Interviewer: What surface does this antibody Fv cover?

Designer: A patch of strands and loops, mixing hydrophobic and charged side chains, on the Caenorhabditis elegans exosome complex component CSL4 homolog (exos-1). None of these binders has been made or assayed; structures and outcomes alike are predictions.

Interviewer: The target sequence is: MLAETLVAPGDKVLDAIGEYRMGKGLYEANRRIFASVAGFVNVYGFRDKSDNLVQVIEVRRSEDQLDNELLPFHGAIVTAKVMAVGLRFAKCDIISIGDKVYKKRFSALLPKKKLRPLEPELSEPFKNFVRPNDYILAKVCEDAEIKDKFVLSIAEDELGVVLCRGRFGEPMQKVDWNTVVSTRTGKTEPRKMAKVPQKCTLPTQSVA

The starting antibody is: VH: EVQLVQSGAEVKKPGESLKISCKASGYSFTSYWIGWVRQMPGKGLEWMGIIYPGDSDTNYAGKFKDQVTISADKSISTAYLQWSSLKASDTAMYYCARFTDNYYGYFDLWGQGTLVTVSS VL: DIQMTQSPSSLSASVGDRVTITCRASQSIDSYLNWYQQKPGKAPKLLIYAASSLQSGVPSRFSGSGSGTDFTFTISSLQPEDIATYYCQQEYDTPYTFGQGTKVEIK

How do they meet?

Designer: Numbering runs sequentially along each chain, and residues without a VH or VL label are the target's. Leu87 lies against VH Trp33, VH Ile50, VH Phe99 and VL Tyr96, among others. Arg88 pairs with VH Asp101, and Lys91 with VL Glu91.

Interviewer: The first step combines VH T100Y in CDR-H3, VL D30S in CDR-L1 and VL Y92W in CDR-L3. What happens?

Designer: It comes out level in the prediction, so the start remains the working design. In a different pose, VL Trp92 meets Phe89, Leu109 and Ile146, whereas the tyrosine meets Ala84 and Lys91. VL Ser30 hydrogen-bonds to Glu145 and VH Tyr100 grazes Glu119. Gains and losses seem to cancel.

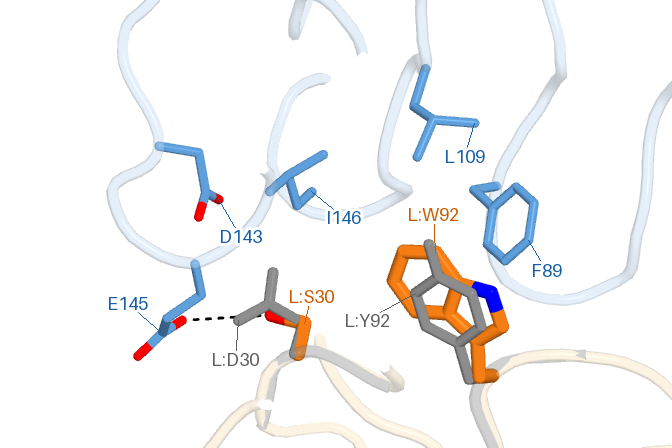
VL Y92W and VL D30S near Phe89, Leu109 and Glu145, with the old binder overlaid on the new pose, old side chains gray, new ones orange and target residues blue. These views use one predicted model apiece and draw its polar contacts as dashes; the text follows the consensus of the predictions, so the two can differ.

Interviewer: And VH T100Y and VL D30S with VH G105S, in CDR-H3?

Designer: Level again, and not kept. The pose shifts, and VH Ser105 brushes Lys91 while the other two make no steady contact. Lys91 trades hydrogen bonds with the VL backbone for one with the backbone of VH Tyr103.

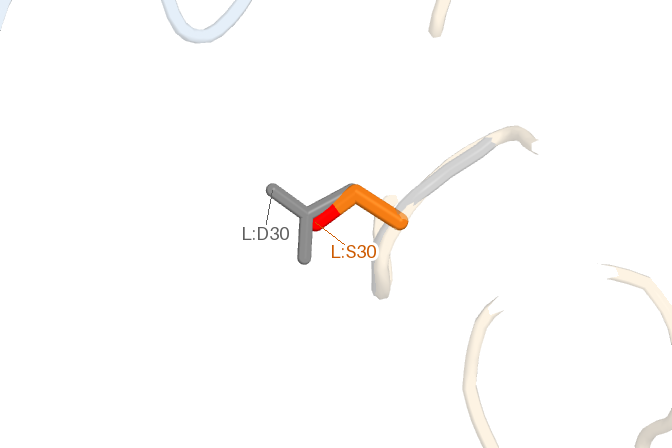
VL D30S, with the old binder overlaid on the new pose and no target residue close enough to draw.

Interviewer: Suppose VH T100Y and VH G105S come with VL D30Y instead?

Designer: That falls far behind, with no reliable pose. Only VL position 30 differs from the previous step, so a bulky ring may fit poorly where the aspartate skims Ser107.

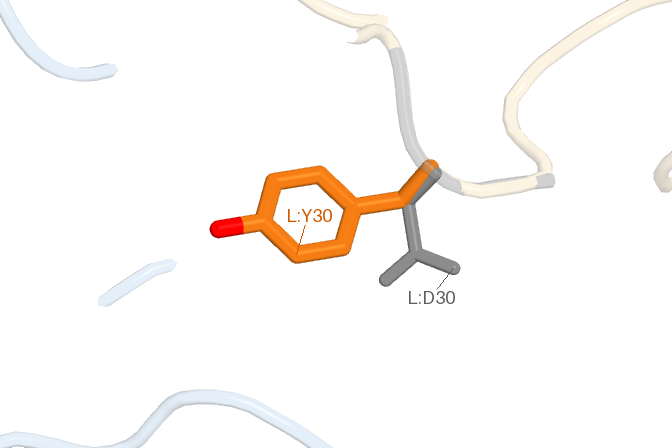
VL D30Y, with the old binder overlaid on the new pose and no target residue within drawing range.

Interviewer: What about VH D55Y in CDR-H2, with VH Y103N, VL D30H and VL Y92E?

Designer: Also far behind, and the pose is uncertain. Losing the rings of VH Tyr103, against Phe89 and Leu109, and VL Tyr92, against Ala84 and Lys91, plausibly hurts, but no single mutation can be blamed.

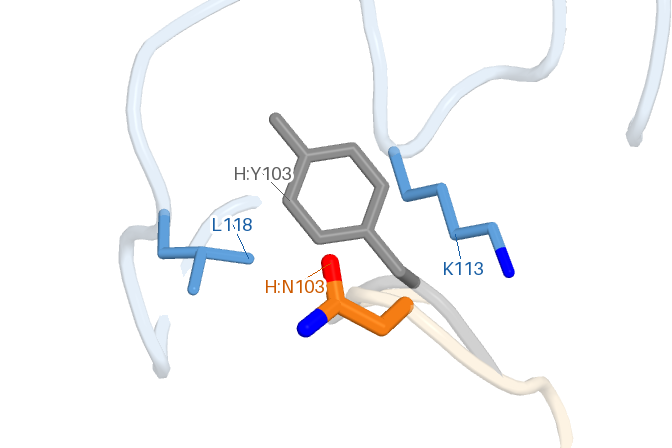
VH Y103N near Lys113 and Leu118, with the old binder overlaid on the new pose.

Interviewer: Next, VH T100Y, VH G105S and VL D30S with VL T94Y, in CDR-L3?

Designer: This comes out far ahead in the prediction and becomes the working design. The pose shifts: VH Ser105 gives Lys91 a hydrogen bond absent with glycine, and VH Asp57 gains a salt bridge to Arg88. The other three mutations together come out level, so VL T94Y makes the difference here. Both threonine and tyrosine lie against Leu87, so the larger ring may act by reseating the antibody.

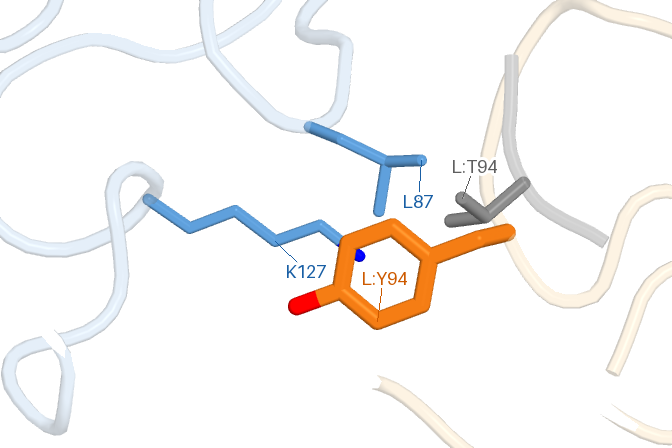
VL T94Y with Leu87 and Lys127.

Interviewer: On that design, what do VH G54R in CDR-H2 and VH D101E in CDR-H3 do?

Designer: They move it far ahead, and both are kept. VH Asp101 contacts Phe89 and pairs with Lys91; glutamate instead hydrogen-bonds to the backbone of Leu87 and Arg88, nestling against both and Phe89. Its extra methylene probably supplies the reach. VH Arg54 only grazes Glu145, though this step cannot divide the credit.

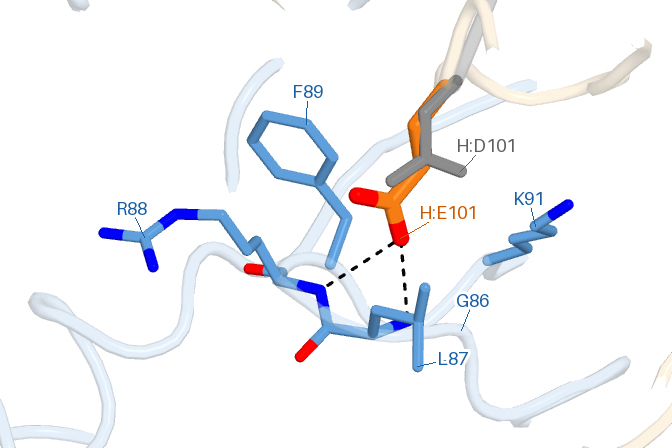
VH D101E with Leu87, Arg88, Phe89 and Lys91.

Interviewer: Then VH D57E, VH L109Y and VL Y94T?

Designer: No real change, so none is adopted. Either acid at VH position 57 pairs with Arg88, VH position 109 in CDR-H3 stays off the target, and VL Thr94 just brushes Leu87.

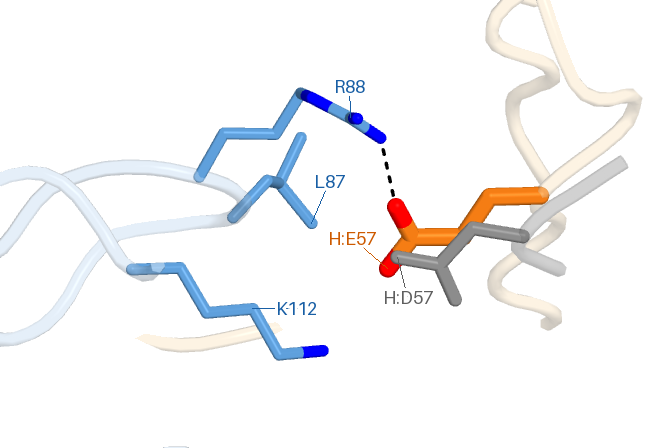
VH D57E with Leu87, Arg88 and Lys112.

Interviewer: And VL Y94T alone?

Designer: A tie, leaving the working design as it is. VL Tyr94 has no steady contact by now, which may explain why the ring has become dispensable.

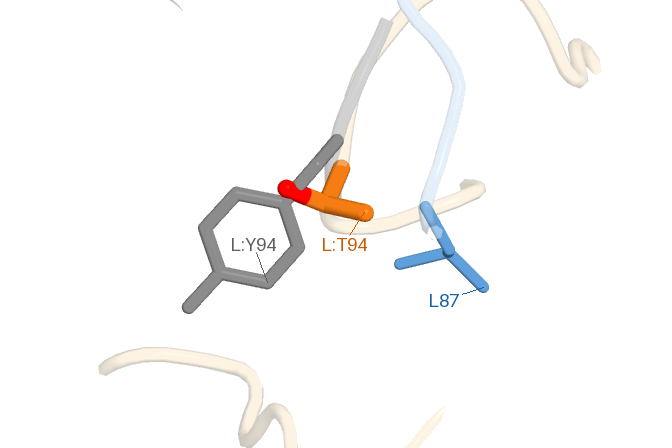
VL Y94T with Leu87.

Interviewer: What of VH R54G and VH E101D, plus VL S28D in CDR-L1?

Designer: The prediction puts that far behind. The shorter VH Asp101 keeps Phe89 but loses the backbone hydrogen bonds, supporting the idea that reach matters. VH Gly54 also loses a faint contact with Glu145, and VL position 28 makes none either way.

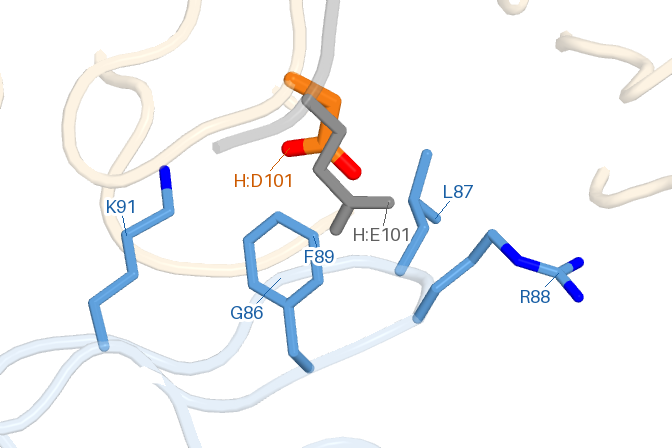
VH E101D with Leu87, Arg88, Phe89 and Lys91.

Interviewer: How does VL Y32F, in CDR-L1, fare?

Designer: It draws level, and tyrosine stays. Both rings cover Met83, Ala84 and Lys91, so the hydroxyl appears unimportant.

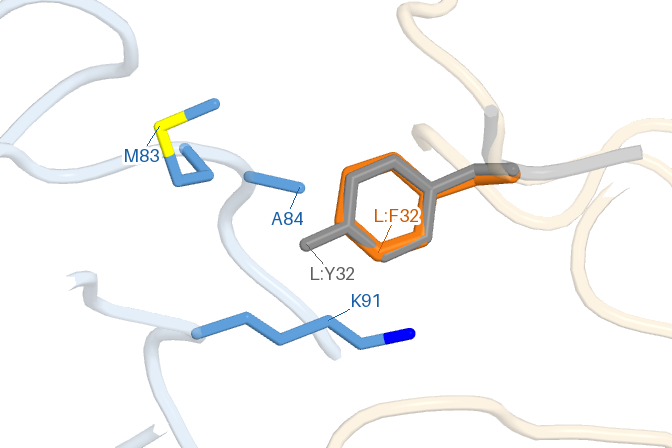
VL Y32F with Met83, Ala84 and Lys91.

Interviewer: And VH R54G with VH Y104F, in CDR-H3?

Designer: Probably behind, so it is dropped. Light touches from VH Arg54 to Glu145 and VH Tyr104 to Lys91 vanish, but others appear elsewhere, and the contacts don't clearly explain the result.

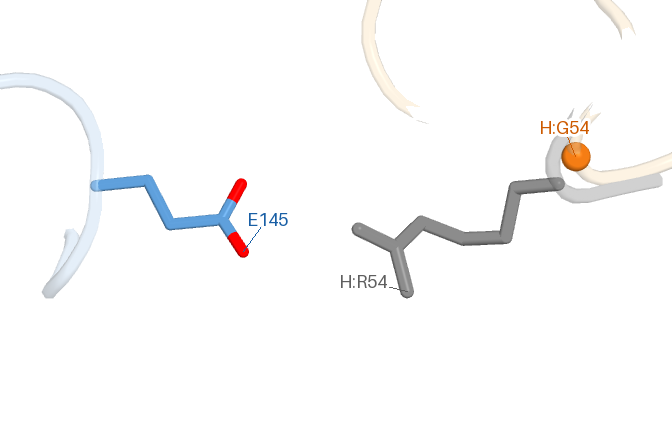
VH R54G with Glu145.

Interviewer: What about VL S28D together with VL Y94T?

Designer: That edges slightly ahead and becomes the working design. VL Asp28 has no steady partner, VL Thr94 skims Leu87, and VH Asp55 loses its salt bridge to Arg88. None of this accounts for the gain.

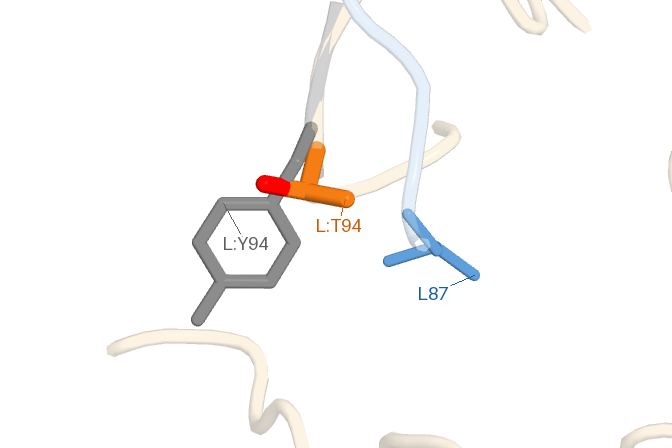
VL Y94T beside Leu87.

Interviewer: And VL S30M?

Designer: It comes out even and isn't kept. Methionine rests on Met83, which serine hardly reaches, but VL Tyr32 loses that same contact, suggesting a simple exchange.

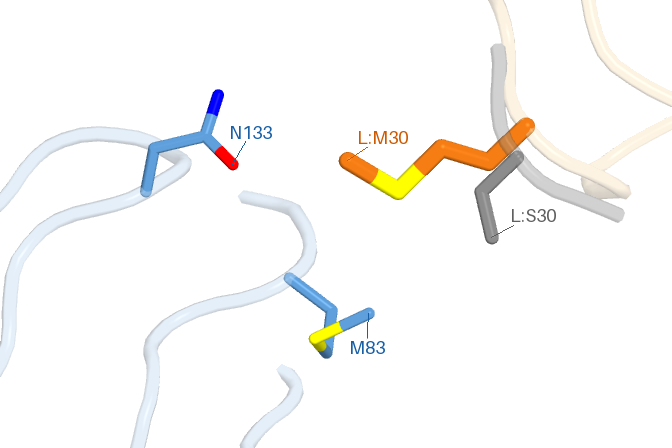
VL S30M with Met83 and Asn133.

Interviewer: What happens with VH R54F, VH N102W in CDR-H3, and VL Y92V?

Designer: They land far behind in the prediction. VH Arg54 loses what is now a salt bridge to Glu145, and VH Asn102 its hydrogen bond to Asp148. The tryptophan lies against Phe89, Leu109 and Ile146, and VL Val92 retains Ala84 and Pro132. Added hydrophobic contact may not repay the lost polar pairs, though no mutation is isolated.

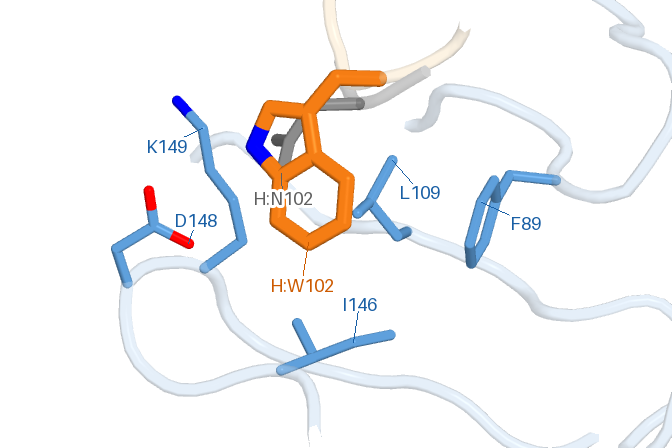
VH N102W with Phe89, Leu109, Ile146 and Asp148.

Interviewer: Which design is best overall?

Designer: The one carrying VH G54R, T100Y, D101E and G105S with VL S28D and D30S. It comes out far ahead of the start, with a confidently predicted interface.

Its sequence is: VH: EVQLVQSGAEVKKPGESLKISCKASGYSFTSYWIGWVRQMPGKGLEWMGIIYPRDSDTNYAGKFKDQVTISADKSISTAYLQWSSLKASDTAMYYCARFYENYYSYFDLWGQGTLVTVSS VL: DIQMTQSPSSLSASVGDRVTITCRASQDISSYLNWYQQKPGKAPKLLIYAASSLQSGVPSRFSGSGSGTDFTFTISSLQPEDIATYYCQQEYDTPYTFGQGTKVEIK

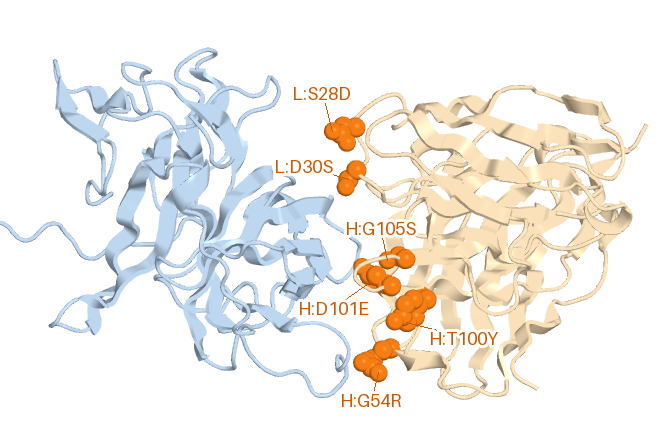
The whole final complex, target pale blue and binder pale orange, with side chains that differ from the start as orange spheres.

Interviewer: So what does this target want from a binder?

Designer: The predictions favor a hydrophobic cradle for Leu87, from VH Trp33, VH Ile50, VH Phe99 and VL Tyr96, with glutamate at VH 101 reaching the backbone of Leu87 and Arg88. They favor polar partners for Lys91, from VL Glu91, VH Ser105 and the backbone of VH Tyr103, beside tyrosine or phenylalanine at VL 32. VH Arg54 and VH Asn102 appear to suit the acidic Glu145 and Asp148.

They disfavor tyrosine at VL 30, at least in the early design. On the evidence of combined mutations, they also argue against shortening VH Glu101, replacing the rings at VH 103 and VL 92 with smaller polar side chains, or putting aromatics at VH 54 and VH 102.